Client: The target is the bacterial transcription elongation factor GreA: MEKYFTKEGLEKLKAELNYLRKVKQKEIAQAINKAAAFGDLSENAAYHQAKEELAFLRGRLAELEKIIANAQVIEPHSSDHSVITLGSKIEIEQSGKKEKFQIVLPAEADLAAGKISSQSPLGKALLGKKAGEKIEIDAPKGKICWKIIKVS

The starting minibinder is: SRKEEILEALEEAMEEVAEKFAKDEKERRDFRRFARPLKRRIESGEDPEEVLERAVTVLQAAFGPEAAKILAKILEQ

Computed backbone of the complex, before any changes:
């Protein structure tokens, strides 16, 4: 489940929630009422289809409500290069080995290019940290410590 | 051979990671794009331990320690 959003991304989700609540739900309720007016509901395909759509709608509403309730707004790539935010390029070091990553939106993830999701384990651990700080990462042989060398 | 054993284990490990840890088809495609060249690099003569160690680090970052363990077991043989 996505936790970190730009302000614009979160506003789009809120707009979708509002549309589904105020427009789509009403449309489906009207479709159910129209189908029900023809009588025999057990053989009424339009009625059953509308009921299925209502079930999917209710599921989506619950999902959006949960996402929005848990959402944390992150400013995209700020001028303060010492603090890790969405878009930051990070150099980290463990046992003399340096690795470079960039924190991106989930849709922009590209593992071959070192672009990791803000919602990945490393992305979550890095957001809000500064150069010079250390983070603990769970690894196959136990916890390891990575030092944040550079943020740009 | 040892190389052939590593390549077979790698193929199996990559399928397991894609099935168990990629959340949707987009993430599965991204993972497969990252993973597909690893086999070819080892076949071309790159050191399997070097290739896989880096891949373990990436899996650890992207999917966490359980996914990384699947790949890391190859290096422990």
């Amino acid at each position: 489940m996505e936790k970190y959003f730009t302000k614009e991304g979160l506003e789009k989700l809120k707009a979708e929630l509002n549309y589904l609540r105020k427009v789509k739900q009403k449309e489906i309720a009207q479709a159910i009422n129209k189908a029900a007016a023809f009588g025999d509901l057990s053989e009424n395909a339009a009625y059953h289809q509308a009921k299925e759509e209502l079930a999917f709608l209710r599921g989506r509403l619950a999902e959006l409500e949960k996402i929005i309730a848990n959402a944390q707004v992150i400013e995209p790539h700020s001028s303060d290069h010492s603090v890790i935010t969405l878009g930051s390029k990070i150099e980290i070091e463990q046992s003399g080995k340096k690795e470079k990553f960039q924190i991106v939106l989930p849709a922009e993830a590209d593992l071959a290019a070192g672009k990791i999701s803000s919602q990945s384990p490393l992305g979550k651990a890095l957001l809000g940290k500064k150069a010079g700080e250390k983070i603990e990462i769970d690894a196959p042989k136990g916890k390891i410590c990575w030092k944040i060398i550079k943020v740009s | 051979s040892r190389k052939e054993e590593i390549l077979e284990a790698l193929e199996e490990a990559m399928e397991e990671v894609a099935e168990k840890f990629a959340k949707d088809e987009k993430e599965r495609r991204d993972f497969r794009r990252f993973a597909r060249p690893l086999k070819r690099r080892i076949e071309s003569g790159e050191d399997p331990e070097e290739v896989l160690e880096r891949a373990v680090t990436v899996l650890q970052a992207a999917f966490g320690p359980e996914a990384a363990k699947i790949l890391a077991k190859i290096l422990e043989q």

Consultant: All the structures and binding outcomes here are computed predictions, not measurements.

Client: Does the K26A, E53R variant weaken or strengthen association with the target?

Consultant: It is predicted to weaken it greatly. In the starting binder, Lys26 rests against target Ala107, and Glu53 forms a salt bridge with target Lys97. The variant cannot be placed reliably. Alanine shortens one side chain while arginine sets a positive charge opposite a lysine, so either replacement could contribute.

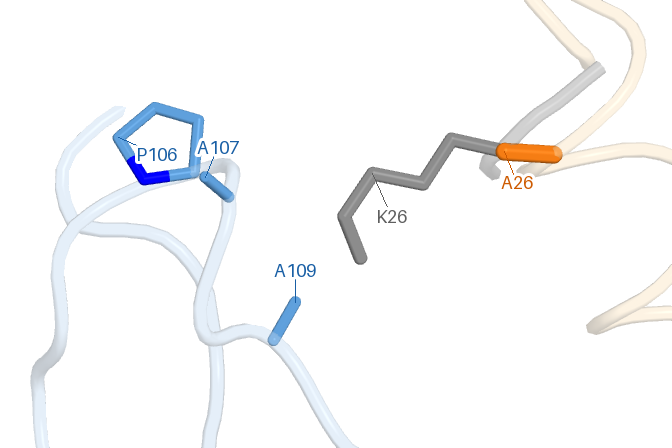
K26A overlaid on the earlier pose near target Pro106, Ala107 and Ala109, with the old side chain gray, the new one orange and the target's residues blue. Throughout, dashed lines are the polar contacts of just the one model drawn; the text follows the consensus of the predictions, so the two can differ.

Client: True or false: with D30Q and K69V, the binder no longer binds as well as the incumbent, our best design so far.

Consultant: True, it is predicted to bind far less well. Binder Asp30 hydrogen-bonds to the backbone of target Leu111, despite lying beside the target's negative Asp110, and binder Lys69 leans on target Pro140. No dependable pose emerges for the variant. Removing the like charge is evidently not enough to make this pair of replacements work.

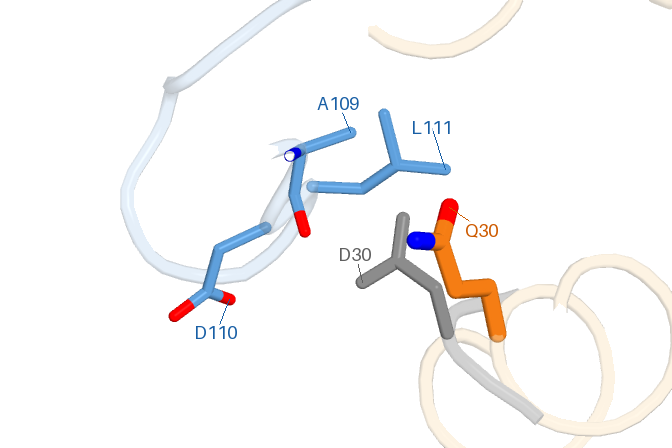
D30Q overlaid on the earlier pose beside target Ala109, Asp110 and Leu111.

Client: Is the A61L, K69I variant a stronger or weaker binder than the incumbent?

Consultant: Much weaker, by prediction. Ala61, in the binder's third helix, nestles against target Phe101 and Leu122, and its backbone hydrogen-bonds to target Ser120 and Leu122. So close an approach probably leaves no room for leucine. However, the variant's placement is uncertain, and K69I also alters a side chain touching target Pro140.

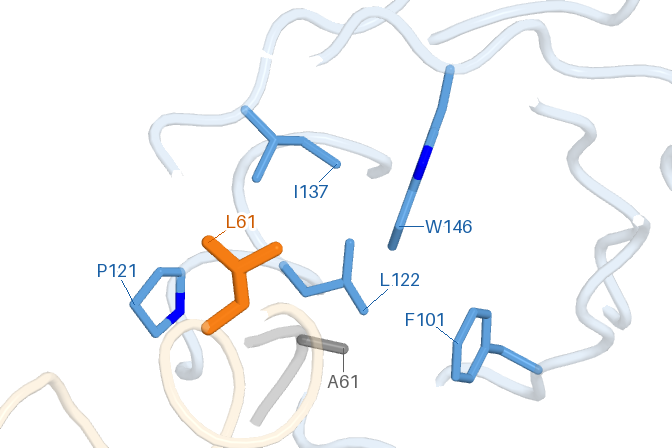
A61L among target Phe101, Pro121, Leu122, Ile137 and Trp146.

Client: Can you tell me whether V56M with A62T damages the interface?

Consultant: Yes, predicted binding suffers. Binder Val56 grazes target Pro140, whereas methionine finds no steady partner. Threonine at 62 keeps alanine's contact with target Leu111, but binder Val58, Gln60 and Ala61 lose target Leu111, Ile137 and Phe101, respectively. The added bulk may shift how the third helix sits.

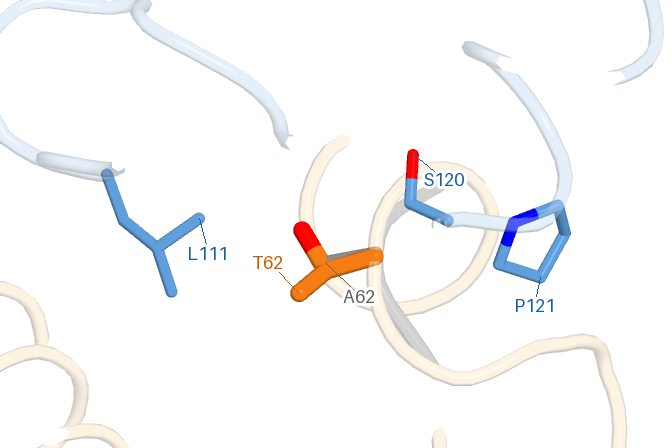
A62T near target Leu111, Ser120 and Pro121, with the old binder overlaid on the new pose.

Client: Do D30N, F31I and E43K together weaken or strengthen the association?

Consultant: They strengthen it in the prediction, making this the incumbent. Binder Asn30 stays against target Asp110 without the like charge, and hydrogen-bonds to the backbones of target Ala109 and Leu111. Binder position 31 only brushes Leu111 before and after, position 43 has no steady contact either way, and Ala62 loses its packing against Leu111. Charge relief could help, but this round isolates none of the replacements.

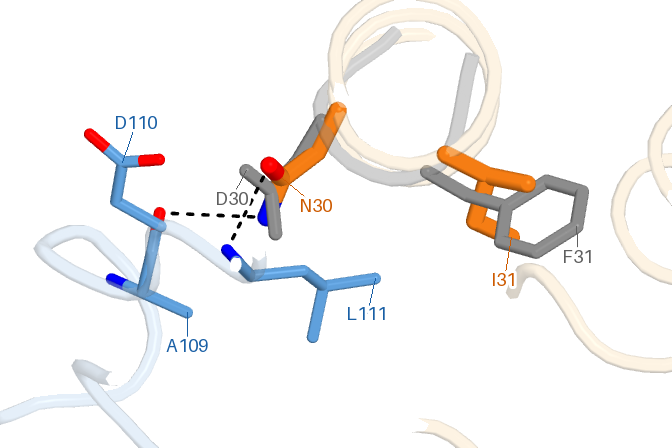
D30N and F31I beside target Ala109, Asp110 and Leu111.

Client: True or false: with R54V, Q60V and F63Y, the binder falls short of the incumbent.

Consultant: True, it is expected to bind less well. Valine at binder position 54 still touches target Glu99 but cannot make arginine's salt bridge. Binder Gln60 spans target Ile137, Asp138 and Ala139, while valine reaches only Ala139. Binder Phe63 lies against target Leu111, which tyrosine merely skims. Each replacement thins a contact, so the cost may be shared.

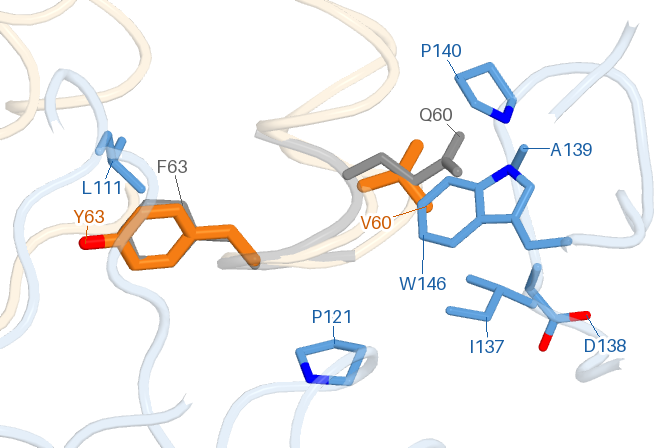
Q60V and F63Y with target Leu111, Pro121, Ile137, Asp138 and Ala139.

Client: Is the P65N variant stronger or weaker than the incumbent?

Consultant: Weaker, as modelled. Binder Pro65 sits against target Asp138 and Ala139. Asparagine keeps both and adds target Pro140. Elsewhere, binder Gln60 gains a hydrogen bond to the Asp138 backbone and binder Ala61 meets target Trp146, while binder Thr57 leaves target Glu99. These contacts don't explain the decline; proline's rigidity may help shape the start of the fourth helix.

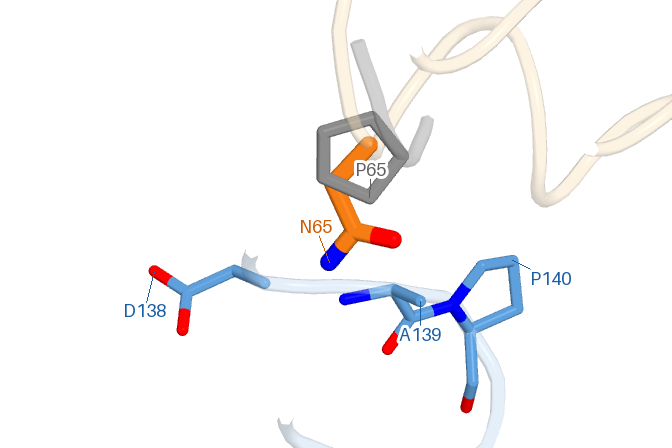
P65N beside target Asp138, Ala139 and Pro140.

Client: Would you be able to tell me whether N30D with A72L damages the interface?

Consultant: No damage: predicted binding improves, and this becomes the incumbent. Binder Ala72 scarcely reaches target Pro140, whereas leucine settles against its ring. Binder Pro65 also gains Pro140, and binder Lys26 gains a hydrogen bond to the target's Ala109 backbone. Aspartate at 30 gives up its own bond there and restores the like charge near target Asp110. Better nonpolar cover of Pro140 is a plausible reason, though A72L is not tested alone.

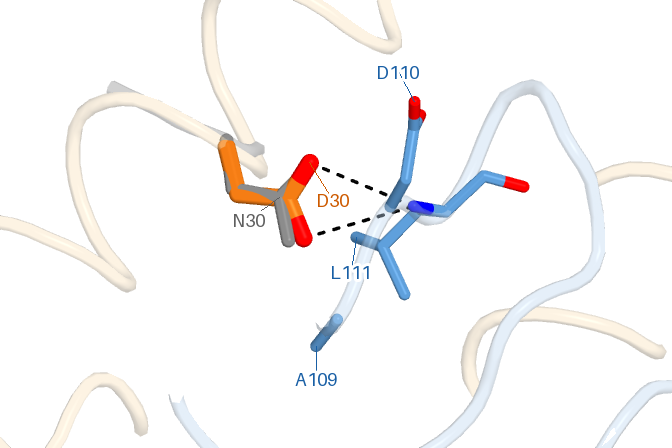
N30D beside target Ala109, Asp110 and Leu111.

Client: Does the A61E, L72I variant weaken or strengthen the association?

Consultant: It sharply weakens the computed association, leaving no trustworthy pose. Glutamate would bring bulk and charge to where binder Ala61 meets the target's nonpolar Phe101 and Leu122, and burying an unpaired charge is costly. Isoleucine at 72 might also fit target Pro140 less well than leucine does.

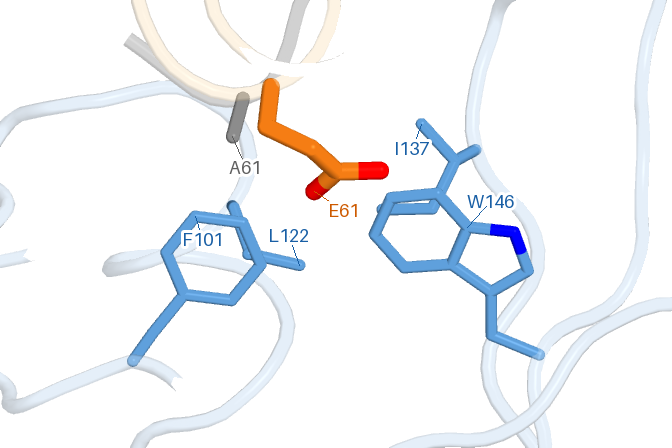
A61E overlaid on the earlier pose among target Phe101, Leu122, Ile137 and Trp146.

Client: True or false: with Q60R, the binder no longer matches the incumbent.

Consultant: True, its predicted binding is weaker. Binder Gln60 lies along target Ile137 and Ala139, but arginine goes to target Ile144 and Trp146 instead. Binder Ala68 and Leu72 both lose target Pro140, suggesting that the longer side chain disturbs how this target loop meets the fourth helix.

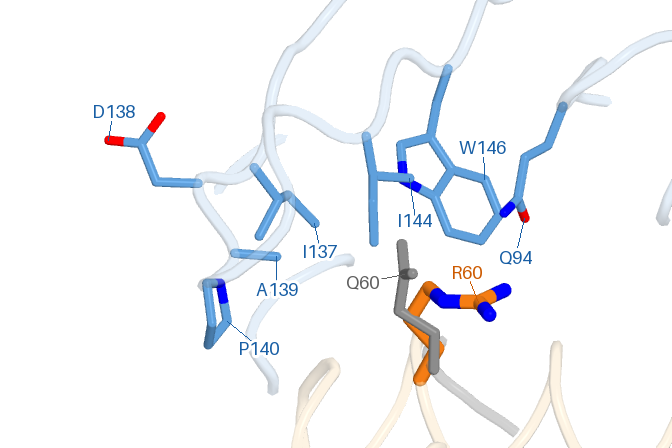
Q60R with target Ile137, Ala139, Pro140, Ile144 and Trp146.

Client: Is the V58M, F63Y, K69T variant a stronger or weaker binder?

Consultant: Weaker than the incumbent, the prediction says. Methionine at 58 keeps valine's contact with target Leu111 and adds target Phe101. However, binder Tyr63 only grazes Leu111, and binder Thr69 only grazes target Pro140, where their predecessors make fuller contact. Tyrosine loosens the same contact as before, so its hydroxyl may suit this nonpolar spot poorly, although other replacements accompany it both times.

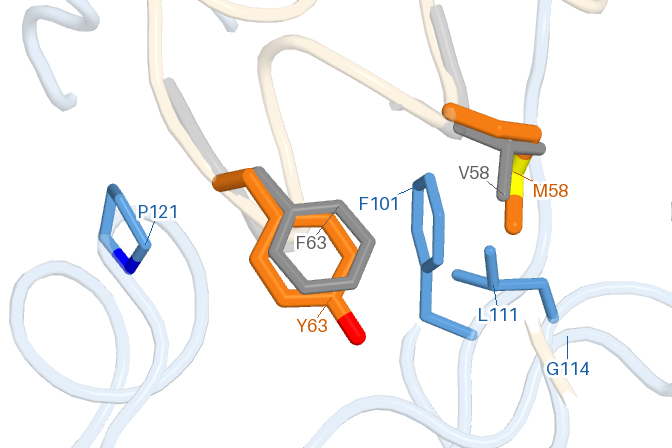
V58M and F63Y near target Phe101, Leu111, Gly114 and Pro121.

Client: Can you say whether A62G with P65L harms the interface?

Consultant: Yes, modelled binding suffers badly. Yet glycine, like alanine, lightly touches target Leu111, Ser120 and Pro121, and leucine, like proline, meets target Asp138, Ala139 and Pro140. Binder Gln60 loses target Ile137, but new hydrogen bonds appear, so the contacts hardly explain so large a drop. Adding glycine and removing proline may leave the junction between the third and fourth helices too flexible.

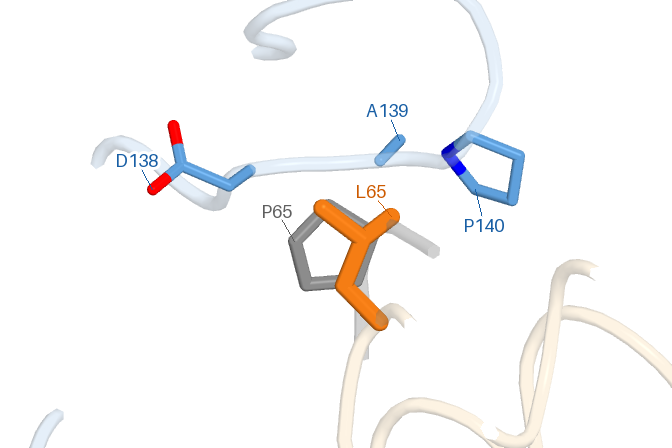
P65L beside target Asp138, Ala139 and Pro140.

Client: Do D30K and P65R weaken or strengthen the association?

Consultant: They are predicted to weaken it. Lysine at 30 might seem a natural partner for target Asp110, but it forms no salt bridge. It trades aspartate's contacts with target Asp110 and Leu111 for hydrogen bonds to the backbones of target Pro106, Ala107 and Ala109, while binder Lys26 loses its hold on that stretch. Arginine at 65 keeps proline's partners but lacks its rigidity, which may also matter.

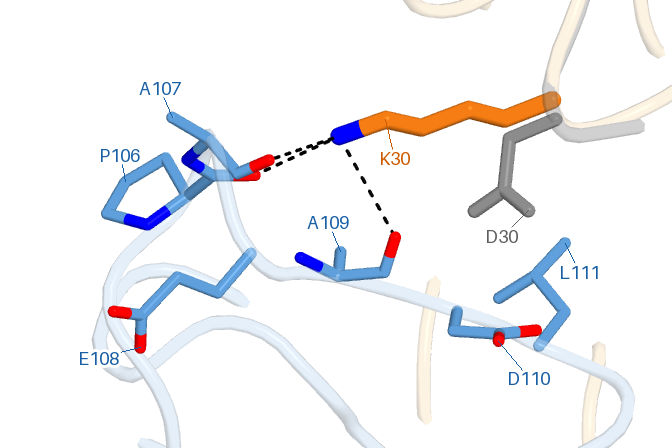
D30K along target residues Pro106 through Leu111.

Client: True or false: with K26Y and F34I, the binder binds less well than the incumbent.

Consultant: True, according to the prediction. Binder Lys26 touches target Ala107 and hydrogen-bonds to the target's Ala109 backbone, while tyrosine makes no lasting contact. Binder Phe34 covers target Leu111 and Ala112, but the smaller isoleucine retains only Leu111. Both replacements plausibly loosen the second helix's grip.

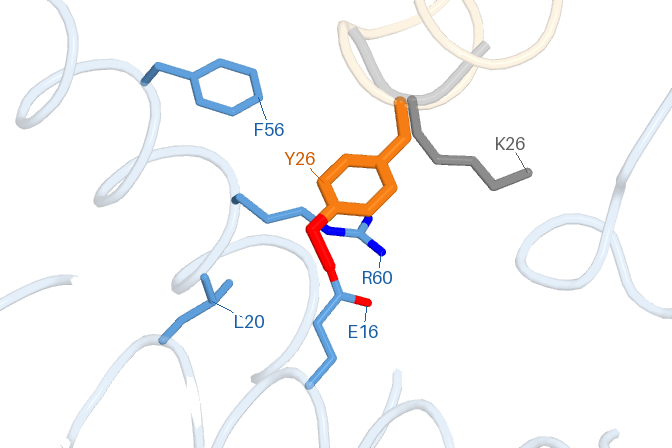
K26Y with target Glu16, Leu20, Phe56 and Arg60, with the old binder overlaid on the new pose.

Client: Is the A61K, P65R variant stronger or weaker than the incumbent?

Consultant: Far weaker, as computed, with no reliable placement. Binder Ala61 fits closely against target Phe101 and Leu122, and lysine now fares as leucine and glutamate do. Their charges differ, so size is the likeliest common problem. Each comes with another replacement, though, here removing the proline that meets target Asp138 through Pro140.

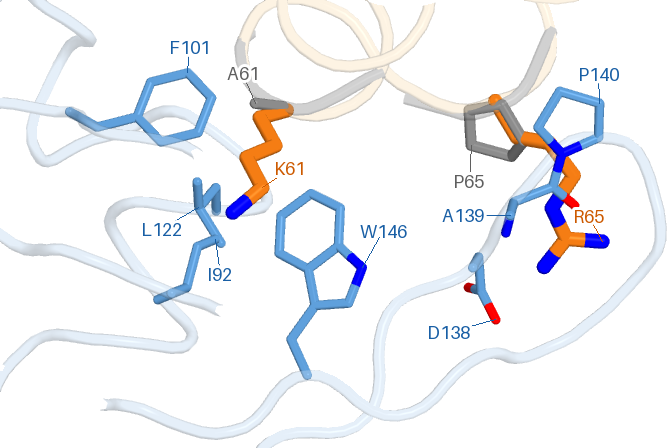
A61K and P65R overlaid on the earlier pose near target Phe101, Leu122, Asp138, Ala139 and Pro140.

Client: Could you tell me whether P37V damages the interface?

Consultant: No, it is expected to benefit binding, and it becomes the incumbent. Binder Pro37 hardly reaches target Ala112, while valine sits against it. This replacement stands alone, so it earns the credit. The reason may be better nonpolar contact, a more regular second helix once its internal proline is gone, or both.

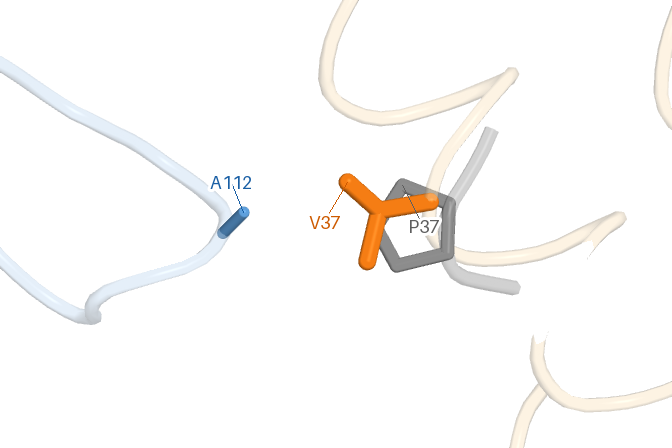
P37V beside target Ala112.

Client: Which design is best overall?

Consultant: That one, which carries F31I, P37V, E43K and A72L and is predicted to bind far better than the start, with a confidently modelled interface: SRKEEILEALEEAMEEVAEKFAKDEKERRDIRRFARVLKRRIKSGEDPEEVLERAVTVLQAAFGPEAAKILLKILEQ

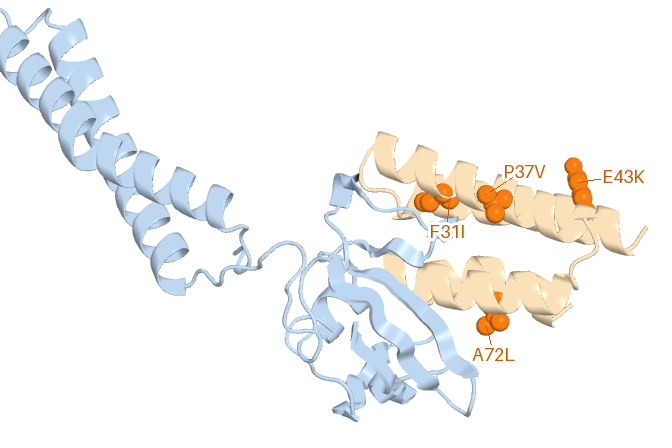
The whole final complex, with the target pale blue, the binder pale orange and side chains that differ from the start as orange spheres.

Client: What does this target want from a binder?

Consultant: The predictions favor a small residue at the center, binder Ala61, close enough to target Phe101 and Leu122 for a backbone hydrogen bond with the latter. They favor nonpolar cover on either side: binder Phe34, Val37, Val58 and Phe63 around target Leu111 and Ala112, and binder Pro65, Ala68, Leu72 and the long chain of Lys69 around target Pro140. Binder Gln60 lies along that same loop, and binder Thr57 meets target Glu99 and Trp146.

Polar contacts complete the modelled interface. Binder Lys26 and Asp30 hydrogen-bond to the target backbone, and asparagine also appears workable at 30. Binder Arg33, Glu53 and Arg54 form salt bridges with target Asp110, Lys97 and Glu99, respectively.

Single replacements argue against proline at binder position 37, arginine at 60 and asparagine at 65. Less certainly, because the replacements come in combination, the predictions disfavor larger residues at 61, glycine or threonine at 62, tyrosine at 63, glutamine or lysine at 30, and giving up Lys26 or the salt bridges at 53 and 54.